Mutations in a designed minibinder against a hemerythrin-like domain protein

The target was a hemerythrin-like domain-containing protein from Eubacteriales, possibly a single domain of it: MERNNEGAEPMINEMVRKHHQQIRRAIQELQEDVYQEQEVVNNQLWIALRIGTLTGILNVHLKYEDEQLYPYLLQHPREEVRAISKVFKKEMGDLSLIFESYKDKYLKKPDELVKNSSQFIIDTNSILYEISKRVEKEEHELFPLLD
The parent at the outset was a 70-residue minibinder: SNFSFFNFDEDELKLLEYIKELLKKYYPKLSEEEKDEVVKLFFMMVNADDSEEMEEIKDEIEEKLEESEQ

Modelled complex:
């Protein structure tokens, strides 16, 4: 029966679910452009713009998580919530490093996106899968504990 | 935190949405040479070190796109 701060949890859930919806949409849009090497070469600008949009959406979401969600969760009255939150926060940090390396490779070096389009497709699908997997874990493993 | 995922905030995301709408309108009309220039400027913009540099590059993109209406 440890439901301290229940008044804050519905607002937190609404904000995070809105961010997750935006993330899913940005992922879907990027995936539609990166099926084949010729699509990558032909749509270089739109692909870079979609990566930038995903970056911005993730930054807004992760900043909210870092400043609001996880400070709250790490002090939650239930030990089960605190323990899972520690793991999820560390996984967020690990994913951040992987995504930063991805951006460094393809946004800072525009020639790589075109010259290594087959590897770009592989790397893009991998990072988008990891982001999607993280969103799914939060919704199915963490958030039900807050209800 | 030791990690910073991005330097982008909500203002920069709004800037990207603005640029996206301009590009949708004007980019298809550009010559191949103009397209190459806009792509280079866009990559420079997203890699800008501060907001002043980003705004200067944004202004160059707008100028290139507006020239295409001639």
């Amino acid at each position: 029966m440890e439901r301290n701060n229940e008044g804050a949890e519905p607002m937190i859930n609404e904000m995070v679910r809105k961010h997750h919806q935006q993330i899913r949409r940005a992922i879907q849009e990027l995936q539609e452009d990166v099926y084949q090497e010729q699509e990558v070469v032909n749509n270089q600008l739109w692909i870079a713009l979609r990566i930038g949009t995903l970056t911005g959406i993730l930054n807004v979401h992760l900043k909210y998580e870092d400043e609001q969600l996880y400070p709250y969760l790490l002090q939650h009255p239930r030990e089960e919530v605190r323990a899972i939150s520690k793991v999820f926060k560390k996984e967020m940090g690990d994913l951040s490093l992987i995504f930063e390396s991805y951006k460094d490779k393809y946004l800072k070096k525009p020639d790589e996106l075109v010259k290594n389009s087959s590897q770009f497709i592989i790397d893009t699908n991998s990072i988008l899968y990891e982001i999607s997997k993280r969103v799914e874990k939060e919704e199915h493993e963490l958030f039900p504990l807050l209800d | 935190s030791n990690f910073s995922f991005f330097n982008f905030d909500e203002d920069e995301l709004k800037l990207l949405e603005y640029i996206k709408e301009l590009l949708k309108k004007y980019y298809p009309k550009l010559s191949e040479e103009e397209k190459d220039e806009v792509v280079k400027l866009f990559f420079m913009m997203v890699n800008a070190d501060d907001s002043e540099e980003m705004e200067e590059i944004k202004d160059e993109i707008e100028e290139k796109l507006e020239e295409s209406e001639q």

The site lay on helices of the target. In the starting model, Phe6, Phe8 and Leu13 of the binder reached Thr55, Gly56, Ile57 and Asn59 of the target, while Leu16, Lys20, Leu23, Lys24 and Tyr27 on the binder's first helix lined up along Gly52, Leu49, Trp46 and Leu45. From the second helix, Phe42 and Phe43 covered Leu45, Ala48, Leu107 and Pro110, and Asn47 hydrogen-bonded to the backbone of Leu107. The surface was therefore largely greasy, with basic residues such as Arg50 and Lys108 at its edges. All structures and binding outcomes described here were computed, not measured. Each trial was compared with the parent, which was replaced only when binding was predicted to improve.

Trial 1 combined Asp9Val in the N-terminal loop, Lys20Arg on the first helix and Phe43Met on the second. Together they were predicted to impair binding. Val9 gained contact with the target's Val60, but Met43 kept only slight contact with Ala48 and Leu107 where Phe43 had also covered Gln44 and Pro110. Arg20 placed a positive charge near the target's Arg50, which probably did not help. The pose also shifted, so no single mutation could be blamed.

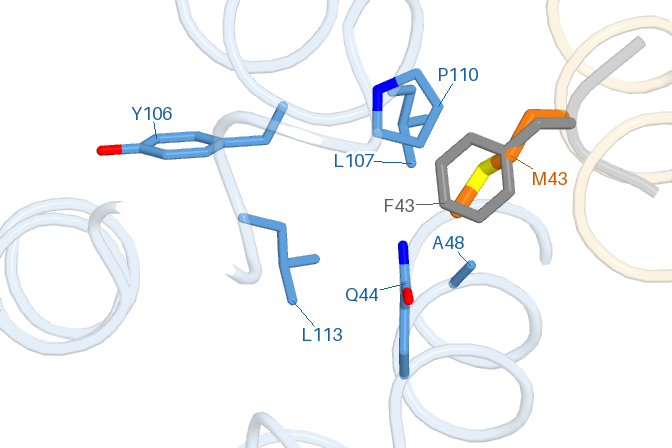
Close-up of Phe43Met, with the old side chain gray, the new one orange and target residues including Gln44, Ala48, Leu107 and Pro110 blue. Each close-up shows one of several predicted models, with close polar atoms joined by dashes; the description keeps to bonds found in a majority of the models.

Trial 2 made one mutation, Glu17Asp, on the first helix. Predicted binding was essentially unchanged, and the parent stayed. Glu17 had only brushed the target's Thr53, and Asp17 made no steady contact. Both are acidic, and a position with so little contact probably had little to lose.

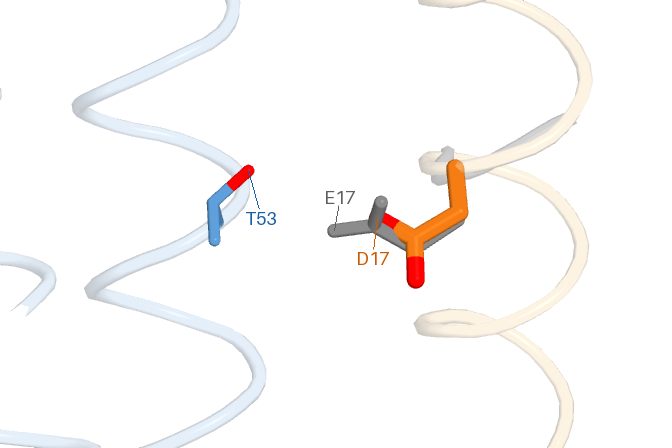
Close-up of Glu17Asp beside the target's Thr53.

Trial 3 changed three neighbours in the N-terminal loop: Ser4Gly, Phe5Gly and Phe6Ser. The set was predicted to improve binding and became the new parent. Phe6 gave up its packing on Thr55, but the backbone of Ser6 now hydrogen-bonded to Asn59, and that of Gly4 to Ser96 and Lys103. Phe3, itself unchanged, gained packing on Leu58 and Asn59 and a backbone hydrogen bond to Asn59, while Tyr27 lost Trp46. The smaller side chains may have let the loop lie closer to the target, though the three effects could not be separated.

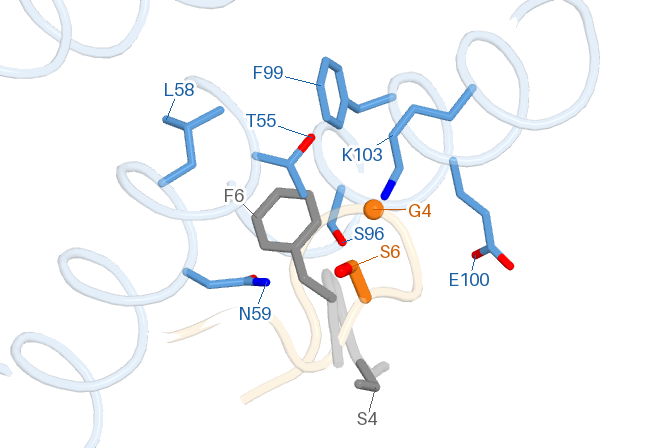
Close-up of Phe6Ser and Ser4Gly with target residues including Thr55, Asn59, Ser96 and Lys103.

Trial 4 joined Asn2Thr in the loop to Phe43Leu and Asn47Tyr on the second helix. It was predicted to impair binding severely, and the model no longer placed the binder reliably. In the parent, Phe43 packed on Gln44, Ala48, Leu107, Pro110 and Leu113, and the side chain of Asn47 hydrogen-bonded to the backbone of Leu107. Leu43 is smaller than Phe and Tyr47 much bulkier than Asn, so either may have disturbed this corner.

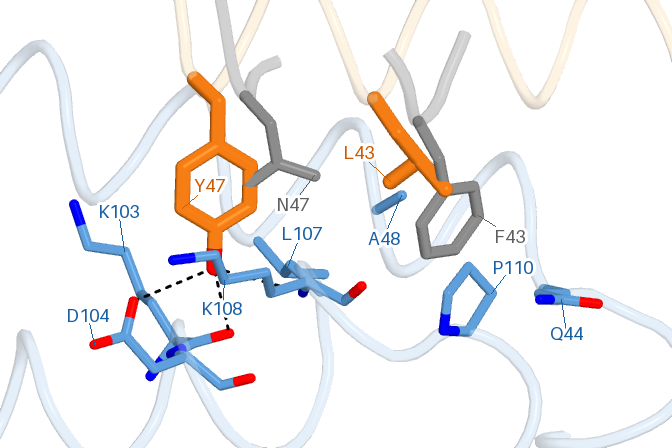
Close-up of Phe43Leu and Asn47Tyr with target residues including Gln44, Ala48, Leu107 and Pro110.

Trial 5 brought together Phe8Lys and Asp9Asn in the loop and Phe43Val on the second helix. This parent, too, was kept, because binding was predicted to be greatly impaired, again without a dependable pose. Phe43 had filled the same greasy pocket, which the much smaller Val probably fills poorly. Lys8 also replaced an aromatic residue with a charged one, so the blame remained shared.

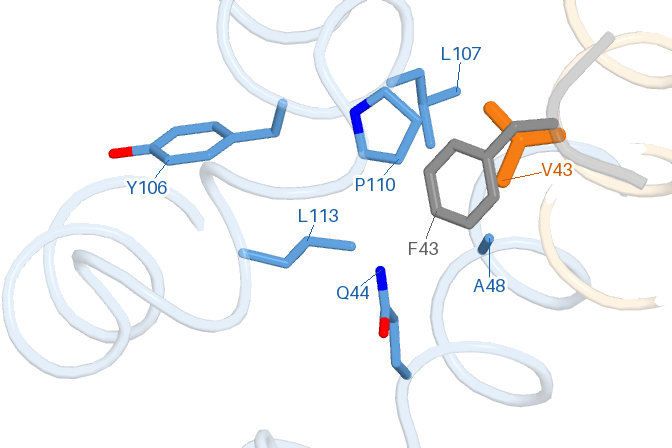
Close-up of Phe43Val, the variant laid onto the earlier design's pose, with target residues including Gln44, Ala48, Leu107 and Pro110.

Trial 6 tested Phe3Asn in the loop, Leu13Val on the first helix and Phe43Leu on the second. A large impairment of binding was predicted, and the binder's placement became uncertain. Phe3 had sat among the target's Leu58, Leu62, Met92, Leu95 and Phe99, where a polar Asn would be expected to fit badly. Leu13 had packed on Thr53, Gly56 and Ile57, and two of the three replacements were simply smaller greasy residues.

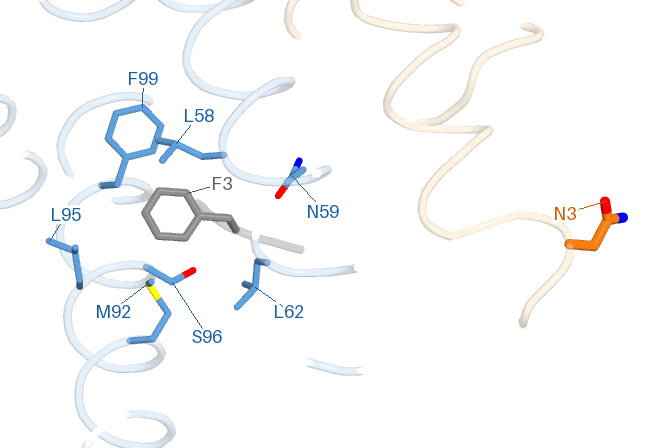
Close-up of Phe3Asn, the variant laid onto the earlier design's pose, with target residues including Leu58, Leu62, Met92, Leu95 and Phe99.

Trial 7 introduced Ser1Gly and Phe3Arg in the loop and Asn47Asp on the second helix. Binding was again predicted to be severely impaired, with no trustworthy pose. Ser1 had packed on Leu62 and Lys63 and hydrogen-bonded through its side chain to the backbone of Lys63, which Gly cannot do. The likelier problem was Arg3, a charge offered to a greasy pocket, but the trial did not isolate it.

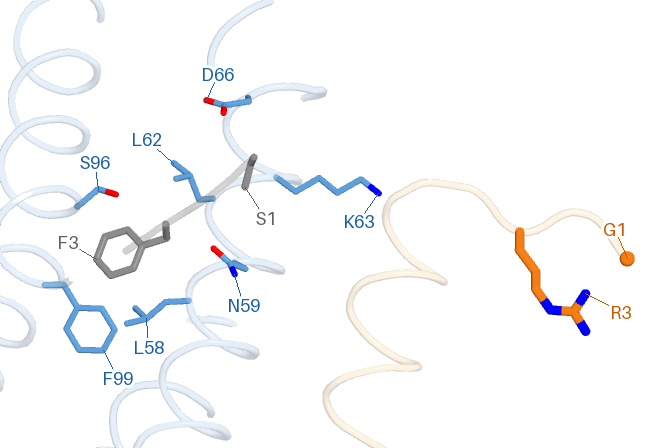
Close-up of Phe3Arg and Ser1Gly, the variant laid onto the earlier design's pose, with target residues including Leu58, Leu62, Lys63 and Phe99.

Trial 8 paired Phe3Met in the loop with Leu13Tyr on the first helix and Asn47Phe on the second. The prediction was a large impairment, and the pose was once more unreliable. Met3 is still greasy but lacks an aromatic ring. Phe47 cannot make the side-chain hydrogen bond that Asn47 made to Leu107, which may have contributed.

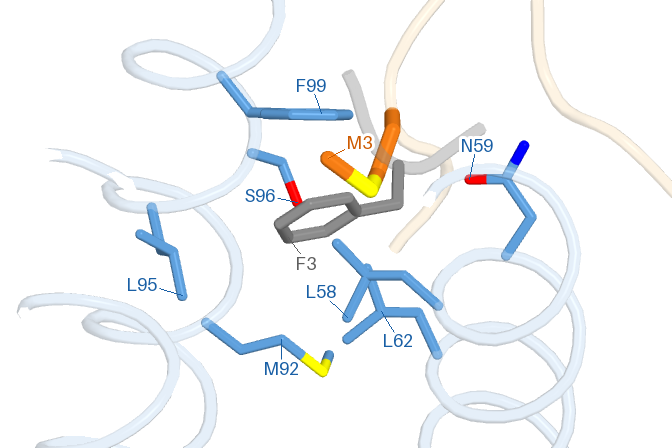
Close-up of Phe3Met with target residues including Leu58, Leu62, Met92, Leu95 and Phe99.

Trial 9 made the single mutation Lys20Glu on the first helix. It was predicted to improve binding, and Glu20 entered the parent. The side chain still packed on the target's Leu49 but now formed a salt bridge with Arg50, and Leu16 gained contact with Leu49. Exchanging a like charge for an opposite one is the probable reason.

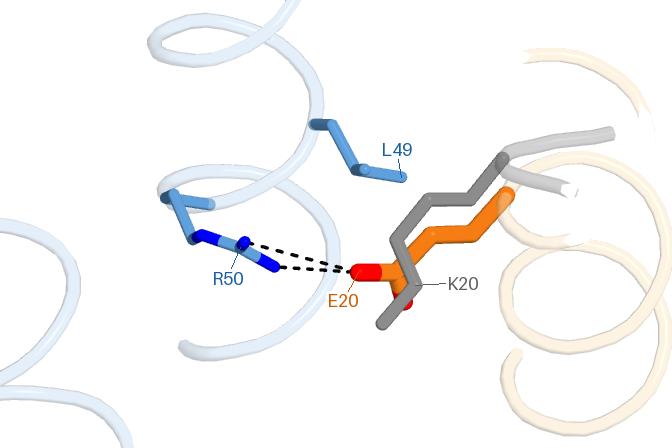
Close-up of Lys20Glu with the target's Leu49 and Arg50.

Trial 10 returned to the same position with Glu20His. Binding was predicted to be impaired, so Glu20 stayed. His20 packed on Trp46 and Leu49 but lost the salt bridge with Arg50. Tyr27 gained Trp46 and Phe43 gained Lys109, while Leu16 lost Leu49 and Asn47 lost Lys108. The missing negative charge probably outweighed the added packing.

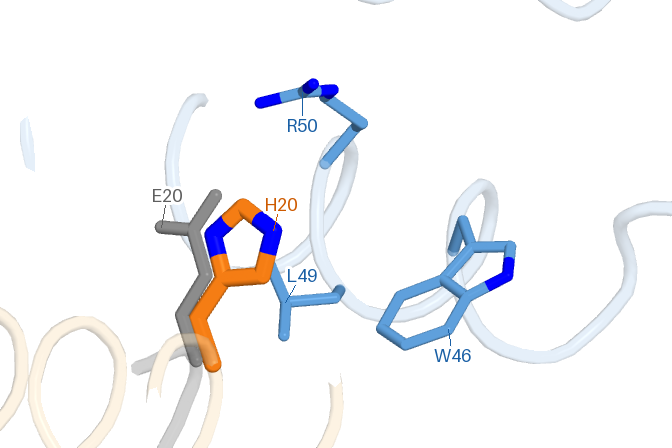
Close-up of Glu20His with the target's Trp46, Leu49 and Arg50.

Trial 11 made Leu23Ile alone, on the first helix. Predicted binding was about the same, and the parent was retained. Ile23 packed on Leu45 and Trp46 just as Leu23 had, while Glu20 gained Trp46 and Val46 gained Ala48. Two greasy side chains of equal size are apparently interchangeable here.

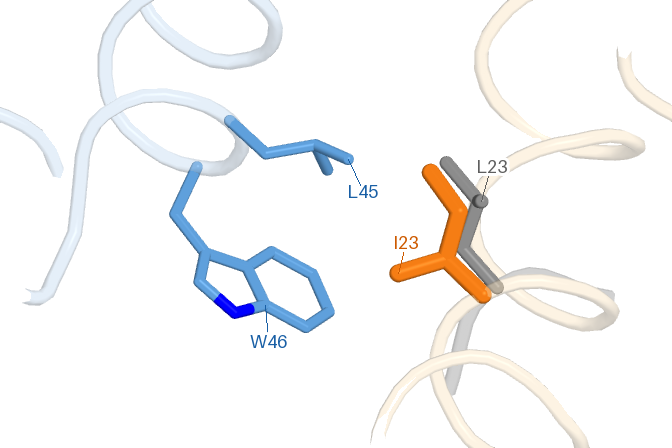
Close-up of Leu23Ile with the target's Leu45 and Trp46.

Trial 12 made Glu20Leu alone. It was predicted to impair binding severely, and no reliable pose emerged. Leu cannot form the salt bridge with Arg50. That loss alone hardly accounts for the size of the effect, since the earlier parent with Lys20 had also lacked the bridge.

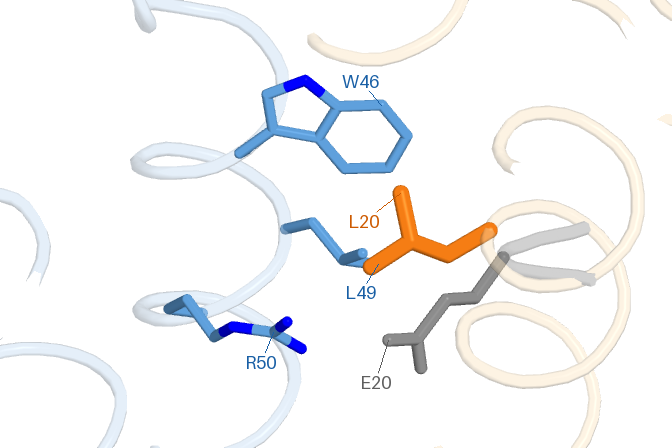
Close-up of Glu20Leu, the variant laid onto the earlier design's pose, with the target's Trp46, Leu49 and Arg50.

Trial 13 combined Asn2Gln in the loop, Glu20Lys on the first helix and Phe43Tyr on the second. A severe impairment was predicted, although much of the packing survived. Gln2 gained a backbone hydrogen bond to Ser96, and Tyr43 still touched Ala48, Leu107 and Pro110, adding Lys109 but losing Gln44. Lys20 lost the salt bridge, and its positive charge near Arg50 was probably unfavorable. The contacts do not explain so large a drop.

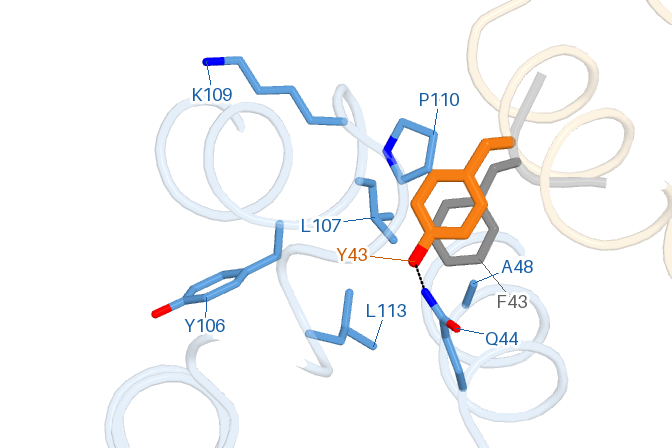
Close-up of Phe43Tyr with target residues including Gln44, Ala48, Leu107, Lys109 and Pro110.

Trial 14 made Leu16Ile alone, on the first helix. Binding was predicted to be greatly impaired. Leu16 had packed on Leu49 and Gly52, whereas Ile16 made only slight contact with Leu49 and Thr53. Glu10 also lost Val60, though Phe8 gained Gly52. Since both residues are equally greasy, side-chain shape was probably what mattered.

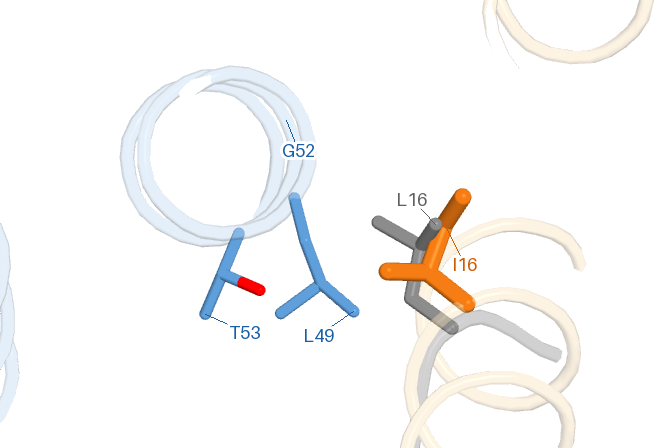
Close-up of Leu16Ile with the target's Leu49, Gly52 and Thr53.

Trial 15 put together Glu10Pro and Leu23Glu on the first helix and Phe42Leu on the second. The result was a large predicted impairment and an unsettled pose. Leu23 had packed on Leu45 and Trp46, a greasy setting in which the charge of Glu23 was probably unwelcome. Pro10, at a helical position that had touched Val60, may also have done harm.

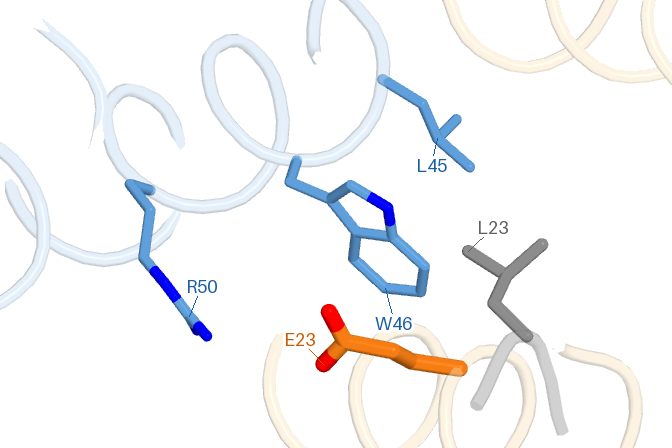
Close-up of Leu23Glu, the variant laid onto the earlier design's pose, with the target's Leu45, Trp46 and Arg50.

Trial 16 joined Leu23Ile on the first helix to Phe42Met on the second and Lys58Phe on the third. It was predicted to improve binding, and all three mutations were carried forward. Met42 kept Leu45 and Leu49 but gave up Ala48, which Val46 now covered along with Gly52. Phe58 made no steady contact with the target. Because Leu23Ile alone had changed little, the gain probably depended on Met42, Phe58 or the combination, and the contacts do not say which.

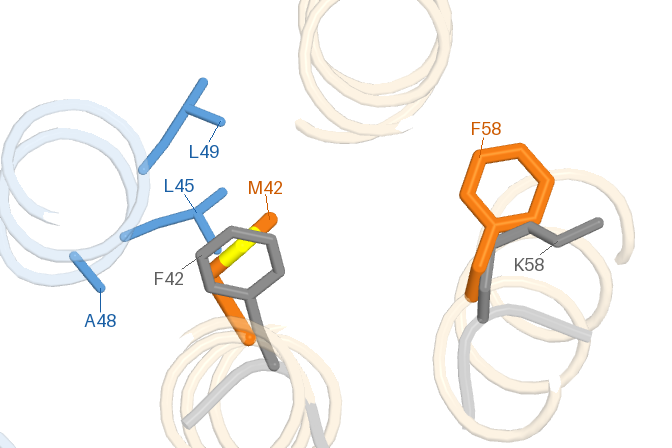
Close-up of Phe42Met and Lys58Phe with the target's Leu45, Ala48 and Leu49.

Trial 17 tested Val39Ile and Asn47Ser on the second helix with Glu60Ile on the third. Binding was predicted to be severely impaired, and the binder took up a different pose. Val39 lost its packing on Leu45, and position 47 lost both its packing on Leu107 and its hydrogen bond to that residue's backbone. Ser47 is polar but shorter than Asn, which may have mattered. Glu60 had not touched the target in either case.

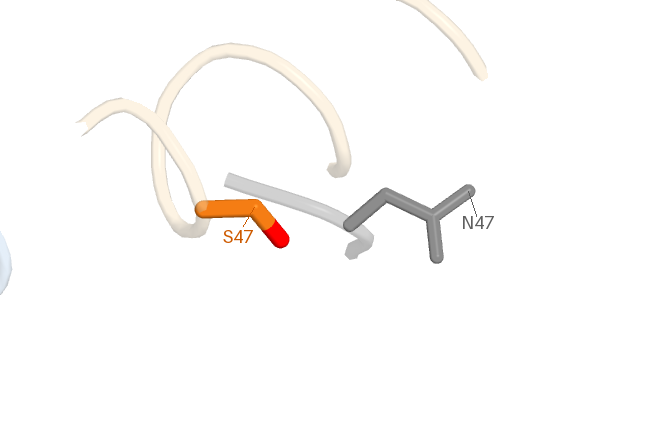
Close-up of Asn47Ser, the old binder laid onto the new pose, with no target residue near enough to be drawn.

Trial 18 combined Phe3Ser in the loop, Leu16Asn on the first helix and Phe43Tyr on the second. It, too, was predicted to impair binding greatly, with a different pose in which all three positions lost their steady contacts. Ser3 and Asn16 put small or polar groups where greasy ones had packed, a likely but unseparated cause.

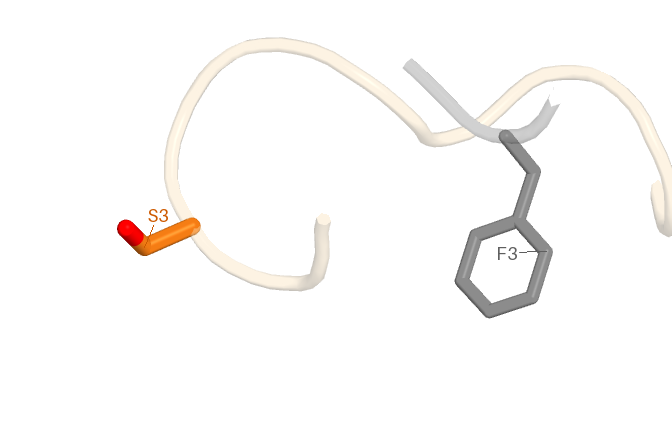
Close-up of Phe3Ser, the old binder laid onto the new pose, with no target residue near enough to be drawn.

The best design overall was therefore the parent from trial 16, carrying Ser4Gly, Phe5Gly, Phe6Ser, Lys20Glu, Leu23Ile, Phe42Met and Lys58Phe. Its binding was predicted to be far better than that of the starting design: SNFGGSNFDEDELKLLEYIEELIKKYYPKLSEEEKDEVVKLMFMMVNADDSEEMEEIFDEIEEKLEESEQ

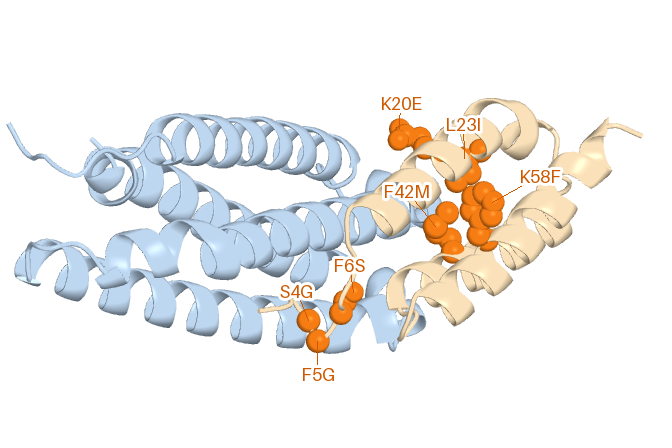
The whole final complex, with the target pale blue, the binder pale orange and the side chains that differ from the start shown as orange spheres.

For this target, the predictions favored a greasy binder face with a few well-placed polar contacts. Phe3 belonged in the pocket of Leu58, Leu62, Met92, Leu95 and Phe99, and Phe43 against Ala48, Leu107, Pro110 and Leu113. Every replacement tried at either position accompanied a predicted loss, though always alongside other mutations. The same doubt applies to Leu13, best kept near Gly56 and Ile57, and to Asn47, whose side chain bonded to the backbone of Leu107. The evidence was firmer for Leu16, where even Ile alone was costly, and for position 20, where Glu facing Arg50 was favored over Lys, His and Leu in single mutations. Position 23 accepted Leu or Ile against Leu45 and Trp46, and Met42 was at least compatible with the best design. Small residues at positions 4 to 6 suited the loop as a set. What the predictions advise against is positive charge beside Arg50, polar or charged side chains in the greasy pockets, and changes of shape at Leu16.